A minibinder against a bacterial endonuclease/exonuclease/phosphatase family protein

The surface this binder covers is a short helix and the loops around it, on a bacterial protein of the endonuclease/exonuclease/phosphatase family. The helix presents isoleucines beside a pair of glutamates, while the loops mix aromatic rings with lysines and arginines.

Target sequence: MRIVSWNCNGKFREKFKKIKELDADIYVIQECENPQSYAGTAYRGFAKNYIWNGENKNKGLGIFAKESISIQRNGWDAYCLRNFLSVKVNHDFDLLGVWACKPYIEEYYIYQCIHIQKYNDQTIIIGDFNSNKIWDKTHSARNHTNVVKELERKNLISAYHYVYHEKQGEEKQPTFYLYRHLDKGYHIDHCFIKKERIKNYQVLHGQSWLNYSDHLPISLEI

Starting binder, three helices in 65 residues: NDDDDDPEFEFFSQFEVRQSEEFRRLDAQLEALIEQARSSPHPEELFEAILEVFEKMRELFREAQ

In silico complex, binder last:
């Protein structure tokens, strides 16, 4: 099974054909439009099997799956934390889609704090955290390192850091380029998973992606 | 350090908001509630209070845009 996460930088109605070239089983897309608001479009035709959350119909979090794959909302109460999606995949495991908005890792930290009892070692967490260990000092106790430590207690590790043998805060591959400037790269898109479930993990590089977004897709195979 | 003059630093750090008295007060409240929840046999009783304080803190960052 291939799961792809991509912050598309809005206007996903104009970009979904590009990401569809990956032929993934599940797409976790940050900053996408609500497909229900765009009936009769090619985008709505792409979104045959989806769950979407957002405050703004033009910028939310969507999980899109092949029609053969069951996705069902877990009903994890999110209150004001609207940029997270928890779904049951094939009646088997939970997938948590992430789009952490200001104040970034602290928003996710609160979500994790209230839901940690629902996480287990079959949970997959993937998305745009807008976070890296390099900003730990800014976020005090609600920082990236403390998020990672709590996930490790659930046997959930960073797929990138496991596969590439790199340290948190010392990643050689950016996932995001501020203002699409190649000299301003940061690693802020992450996947947490039980290490034995990883068949492959990649950050998908190339100028063709940067023509569509300031983020690169991340790809997990289980 | 002069990192607060760098647009990249402000984009990720949100340094100006974090210097405010209102942020510092909300931050202290939030940490106290989280610590209390970690030691409670019934942490769920504190989640609404945590989220209420966090919502006020989140609005400071949204208003600073």
């Amino acid at each position: 099974m291939r799961i792809v996460s991509w912050n598309c930088n809005g206007k996903f109605r104009e970009k979904f054909k590009k990401i569809k070239e990956l032929d993934a089983d599940i797409y976790v897309i940050q900053e996408c439009e609500n497909p229900q608001s765009y009936a009769g479009t090619a985008y709505r035709g792409f979104a045959k099997n989806y769950i979407w959350n957002g405050e703004n119909k033009n910028k939310g979090l969507g999980i899109f799956a092949k029609e053969s794959i069951s996705i069902q909302r877990n009903g994890w109460d999110a209150y004001c934390l609207r940029n997270f999606l928890s779904v049951k995949v094939n009646h088997d495991f939970d997938l948590l889609g992430v789009w952490a908005c200001k104040p970034y890792i602290e928003e996710y930290y609160i979500y994790q704090c209230i839901h940690i009892q629902k996480y287990n070692d079959q949970t997959i967490i993937i998305g745009d955290f807008n976070s890296n260990k390099i900003w730990d000092k800014t976020h005090s106790a609600r920082n990236h390192t403390n998020v990672v430590k709590e996930l490790e207690r659930k046997n959930l590790i960073s797929a990138y850091h496991y596969v590439y043998h790199e340290k948190q805060g010392e990643e050689k591959q950016p996932t995001f380029y501020l203002y699409r400037h190649l000299d301003k790269g940061y690693h802020i898109d992450h996947c947490f998973i039980k290490k034995e479930r990883i068949k492959n993990y990649q950050v998908l590089h190339g100028q063709s992606w940067l023509n569509y977004s300031d983020h690169l897709p991340i790809s997990l195979e289980i | 350090n002069d990192d607060d003059d760098d647009p990249e630093f402000e984009f990720f750090s949100q340094f100006e908001v974090r210097q405010s008295e209102e942020f510092r007060r909300l931050d202290a409240q939030l940490e106290a509630l989280i610590e209390q929840a970690r030691s409670s046999p019934h942490p769920e009783e504190l989640f609404e209070a945590i989220l209420e304080v966090f919502e006020k803190m989140r609005e400071l960052f949204r208003e600073a845009q």

All structures and outcomes here are computed rather than measured, and real binding may differ. Substitutions are always in the binder, and any residue numbered above 65 is the target's.

At the start, the binder's first helix lies along the loops, with E8 paired to K184 and F12 against W135, F176 and Y186. From the other two helices, L30, I50 and F54 gather around the target's I110. This is our initial working design.

In the first round, the combination of S13A, L30I and L51F seems to hurt predicted binding. F51 reaches more of the target than leucine does, adding Y79 and I110, but I30 only grazes I110 and R142, where L30 sits snugly. A13 gives up a faint touch on T138. The looser fit at 30 is a plausible cause, though nothing isolates it.

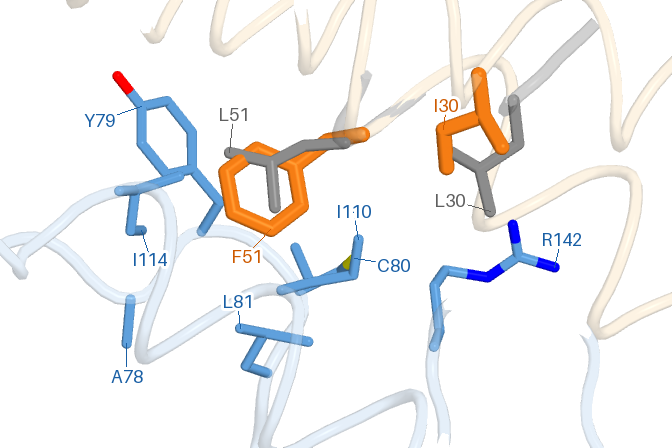
L51F and L30I near the target's Y79, L81, I110 and R142, with old side chains gray, new ones orange and target residues blue. Dashes in these pictures mark polar contacts in a single prediction; only those that persist from model to model count as bonds in the text.

Checked in silico, S13G with R38A and R58Y looks like a downgrade. R58 forms a salt bridge with E107 and a hydrogen bond to the C80 backbone, and tyrosine reproduces neither. A38 also forfeits the hydrogen bond to Y109, while position 13 stays marginal. Losing the arginines' polar contacts probably accounts for the decline.

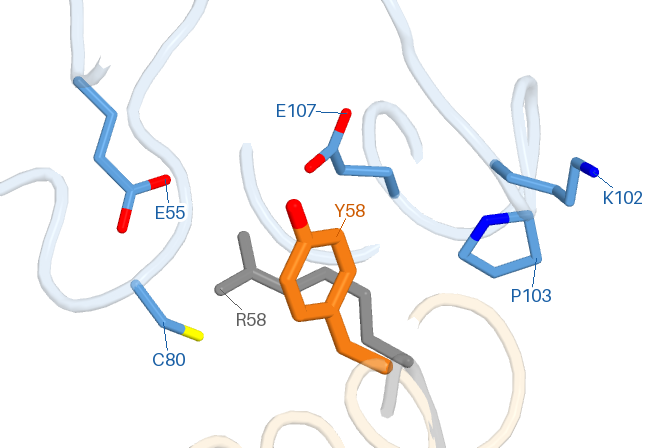
R58Y beside the target's C80, K102 and E107.

For F11N, S13R and F23L, the computed change in binding is a large decrease. R13 finds Y104, N130 and W135, but N11 lets go of L178 and L23 loses a slight contact with R142. The binder also shifts, and R18 comes away from E106, T138 and H139. One side chain's new contacts apparently cannot pay for that wider disruption.

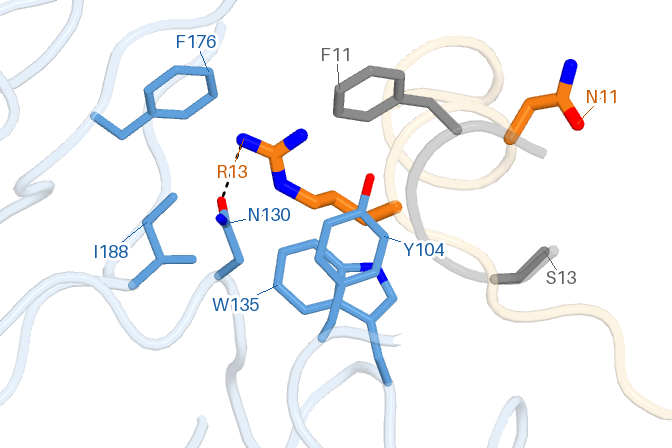
S13R and F11N near the target's Y104, N130 and W135, with the old binder superimposed on the new pose.

In silico, the affinity of the E8Q and F23K variant declines relative to the working design. Neutral Q8 leaves K184 and Y186, lying instead against Y104 and W135 with hydrogen bonds to H139 and the N130 backbone. K23 brings a positive charge close to R142, and R18 loses its bridge to E106. Either substitution could carry an electrostatic cost.

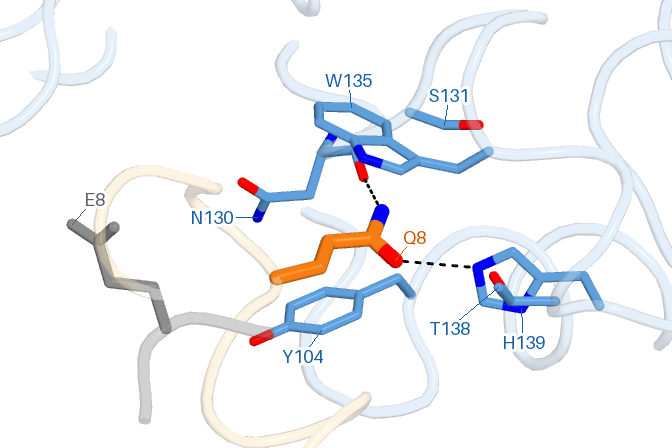
E8Q among the target's Y104, N130, W135 and H139, with the old binder superimposed on the new pose.

E8W with F47V is probably indistinguishable from the working design in predicted affinity, so it is not kept. In a shifted pose, W8 exchanges the K184 salt bridge for aromatic contacts with W135 and Y186, while V47 retains I114 and adds Y79. The bridge seems replaceable when other packing compensates.

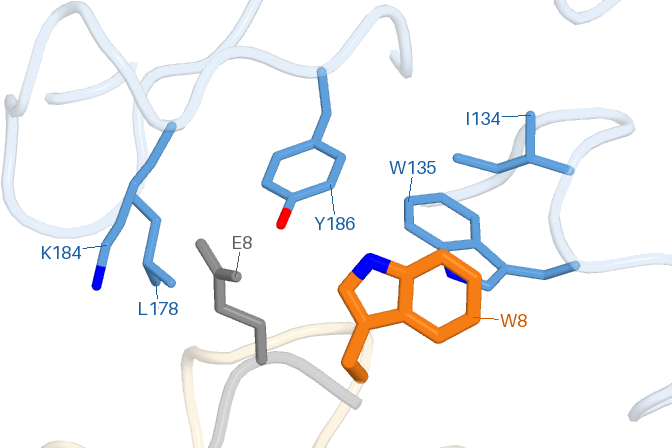
E8W with the target's W135, K184 and Y186.

Introduced into the binder, E8S and F54A compromise the modelled affinity. S8 makes no lasting contact. The F54 ring spans L81, P103, E106, E107 and I110, whereas alanine scarcely reaches I110, and L30 and I50 lose their hold on that residue too. This suggests that the ring supports a whole cluster, although the loss at 8 may contribute.

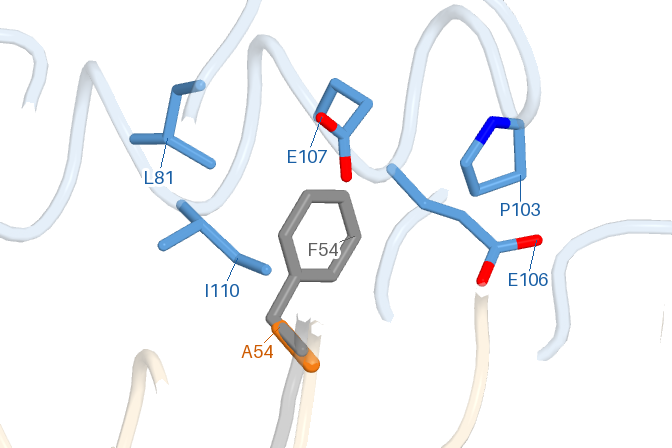
F54A against the target's L81, P103, E106, E107 and I110.

The L30I and F47M pair seems to hurt predicted binding badly. M47 rests on I114 just as phenylalanine does, while I30 again makes only glancing contact with I110 and R142. Isoleucine branches closer to the backbone than leucine and may fit this helical site poorly, but the contacts do not explain why the drop exceeds that of the first round.

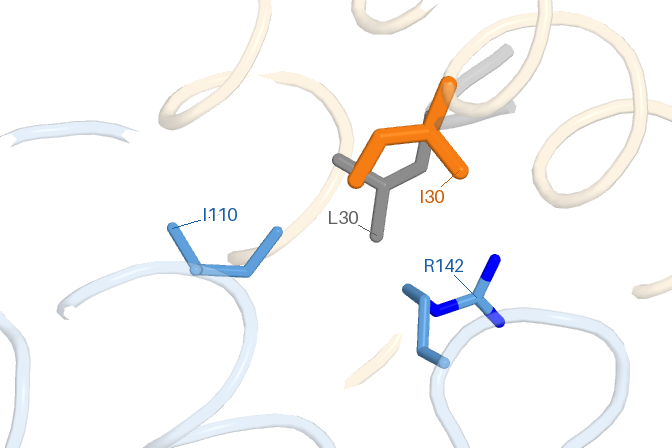
L30I beside the target's I110 and R142.

Modelled together, S13G, L30Y and L51V look like a major downgrade. The shorter V51 touches Y79 and C80 but no longer reaches L81 or I114, probably leaving that hydrophobic patch underfilled. Y30 keeps both of leucine's partners, so any penalty for its bulk is not evident from the contacts. G13 stays clear of the target.

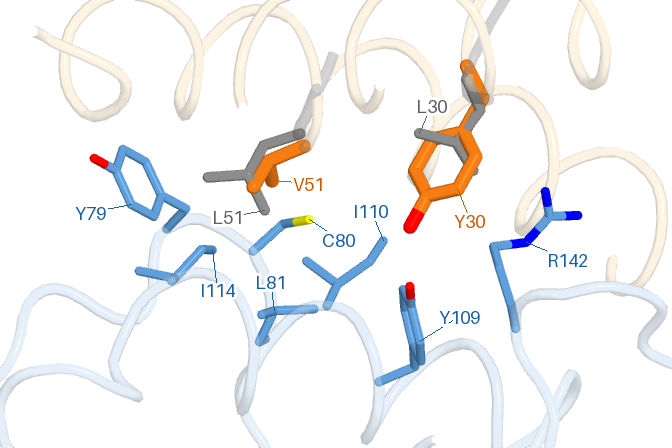
L51V and L30Y with the target's Y79, L81, I110, I114 and R142.

For D5V with F54Y, the computed change in binding is an increase, and both enter the working design. D5 has no stable partner, whereas V5 nestles among Y104, N130, W135 and I188, its backbone hydrogen bonding to N130. Y54 preserves most of the ring's packing and adds a hydrogen bond to E107. A nonpolar group among aromatics and a hydroxyl near a carboxylate both make chemical sense, and the credit cannot be divided.

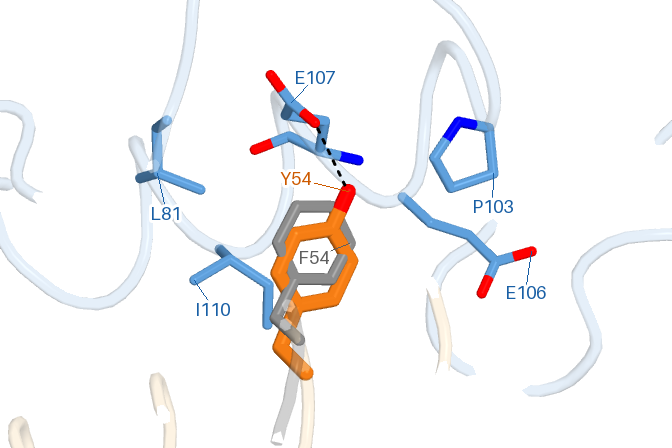
F54Y among the target's L81, P103, E107 and I110.

With E10W, L30F and E31Q, affinity in silico falls far below that of the new working design. W10 extends from Y104 onto K102, P103 and H139, and F30 still meets I110 and R142. However, the binder's Q31 offers R142 only a hydrogen bond in place of a salt bridge, while I34 loses Y109 and I50 loses I110. A ring at 30 may be crowding its neighbours off the target helix.

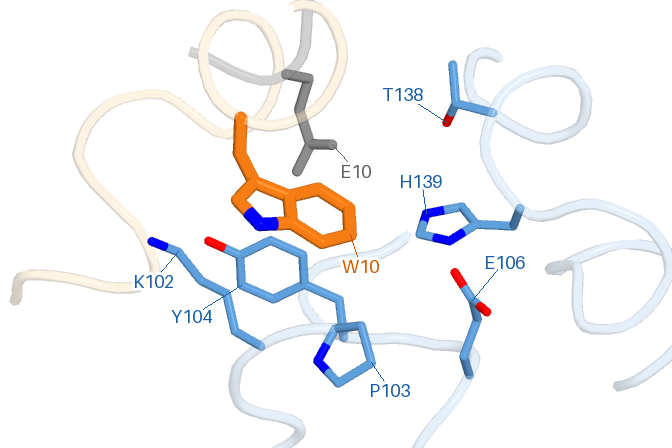
E10W near the target's K102, P103, Y104 and H139.

The E8L, I50L and Y54S variant is expected to bind much more loosely than the working design. S54 still hydrogen bonds to E107 but has none of the ring's packing. L50 leaves I110, and L8 drops what is by now a tenuous contact with K184. Taken with F54A, this suggests that a hydrogen bond at 54 cannot stand in for aromatic bulk.

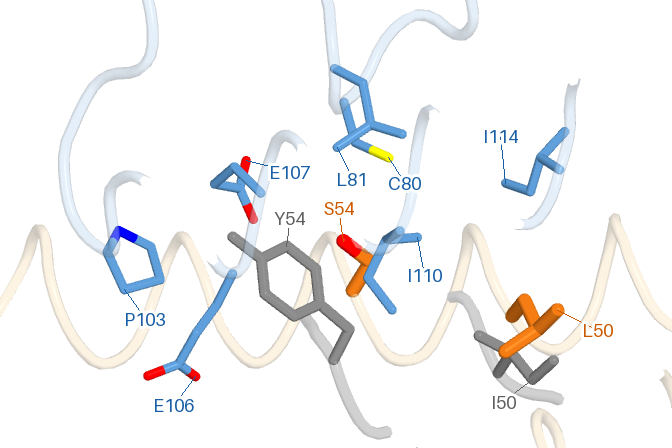
Y54S and I50L with the target's L81, P103, E107, I110 and I114.

Introduced together, P7L, Q14F and E55L improve the predicted affinity, and all are carried forward. Where Q14 merely brushes K102, Y104, T138 and H139, F14 settles against them and P103 as well. L7 keeps W135 and trades Y186 for Y104 and I188, while L55 remains on C80. Nearby, D6 gains Y179 and E8 hydrogen bonds to Y186. Better filling of the loop surface is a likely explanation, and removing proline may also let the helix adjust.

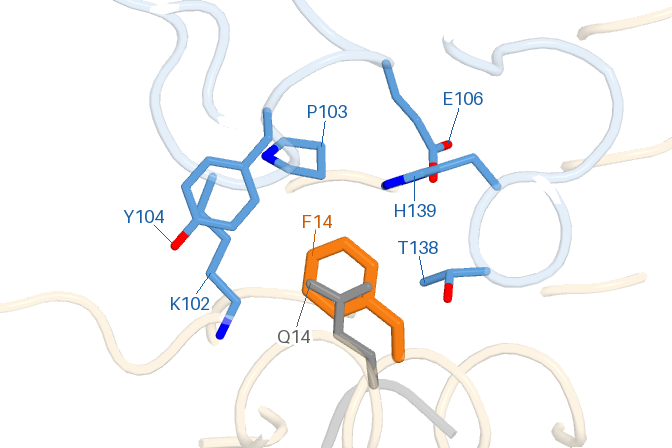
Q14F among the target's K102, P103, Y104, T138 and H139.

The D4R and F15G pair seems to do nothing for modelled binding and is set aside. D4 lies near the like-charged D214, whereas R4 forms salt bridges with the target's E31 and D214 and leans on F176. Yet D6 loses Y179 and L7 loses I188, which may cancel the gain. Position 15 has no stable contact either way.

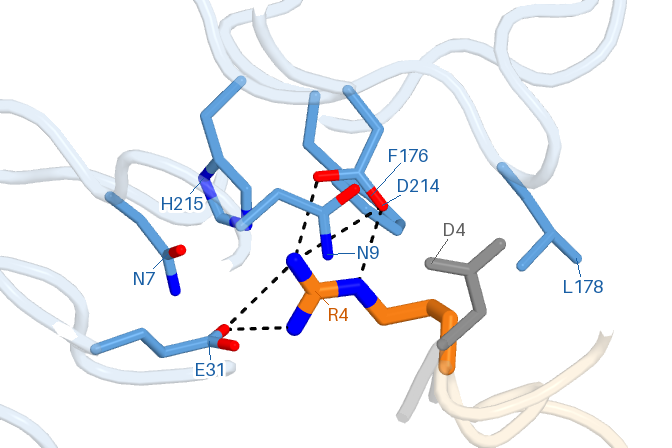
D4R near the target's E31, F176 and D214.

Checked in silico, F15G with V53T looks like a wash, leaving the working design unchanged. Neither position engages the target before or after, which presumably explains the tolerance, although L7 does slip from W135 and I188.

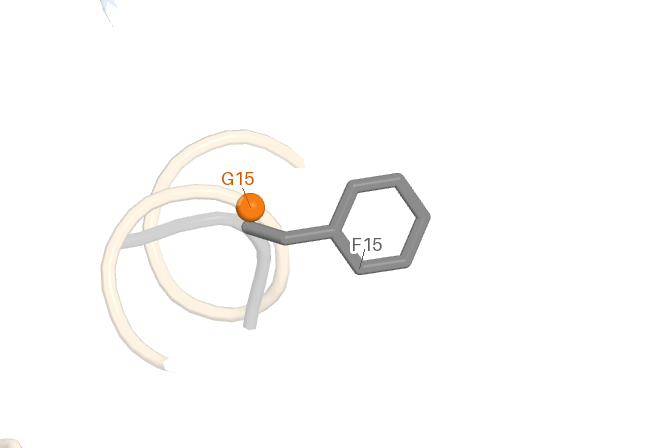
F15G, with no target residue near enough to be drawn.

For E10D, F15G and A37F, computed binding is essentially unchanged, and none is adopted. The shorter D10 keeps the salt bridge to K102 and the hydrogen bond to Y104, and G15 remains out of contact. F37 reaches C113 and I114, which alanine does not, but L51 loses I114, so one hydrophobic contact may simply replace another.

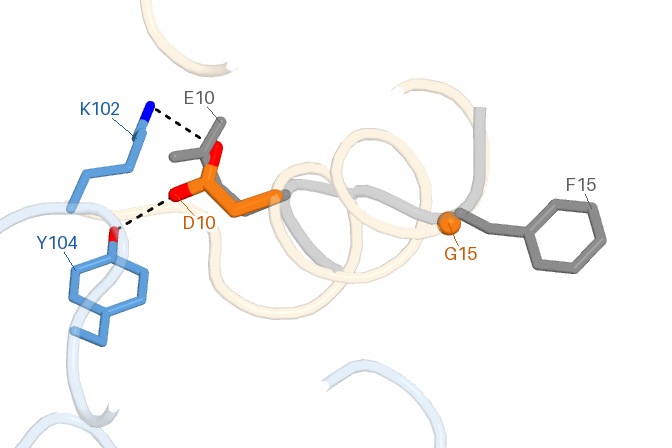
E10D and F15G with the target's K102 and Y104.

The best design overall is thus the one from round twelve. It carries D5V, P7L, Q14F, F54Y and E55L, and is predicted to bind better than the start, through a confidently modelled interface.

Final sequence: NDDDVDLEFEFFSFFEVRQSEEFRRLDAQLEALIEQARSSPHPEELFEAILEVYLKMRELFREAQ

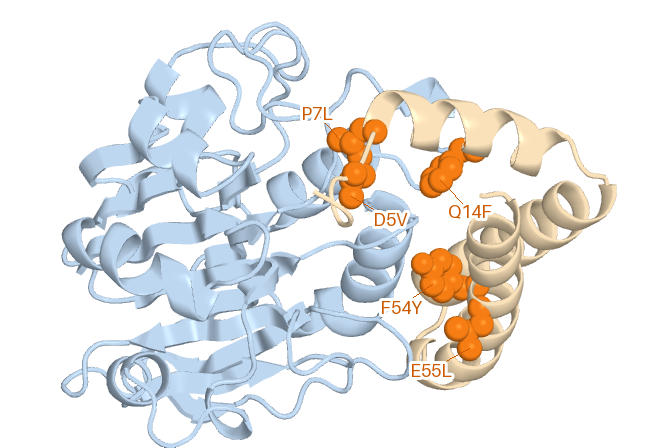
The final complex, with the target pale blue, the binder pale orange and side chains that differ from the start as orange spheres.

What the predictions favor, bearing in mind that no substitution is tested alone, is a closely fitted hydrophobic cluster over the target's L81, I110 and I114. On the binder, that means leucine at 30 and 51, isoleucine at 50, and an aromatic ring at 54, where tyrosine can also bond to E107. Over the loops bearing Y104, W135 and H139, they favor aliphatic side chains at 5 and 7 and phenylalanine at 11 and 14. Complementary charges surround these patches, with binder acids at 10 and 27 facing K102 and R142, and arginines at 18 and 58 facing E106 and E107.

Positions 15 and 53 appear tolerant. The predictions argue against shrinking 51 or 54, putting isoleucine or a ring at 30, stripping the arginines at 38 and 58, or placing a positive charge at 23 beside the target's R142. They also give little reward for new contacts that come at the expense of existing ones.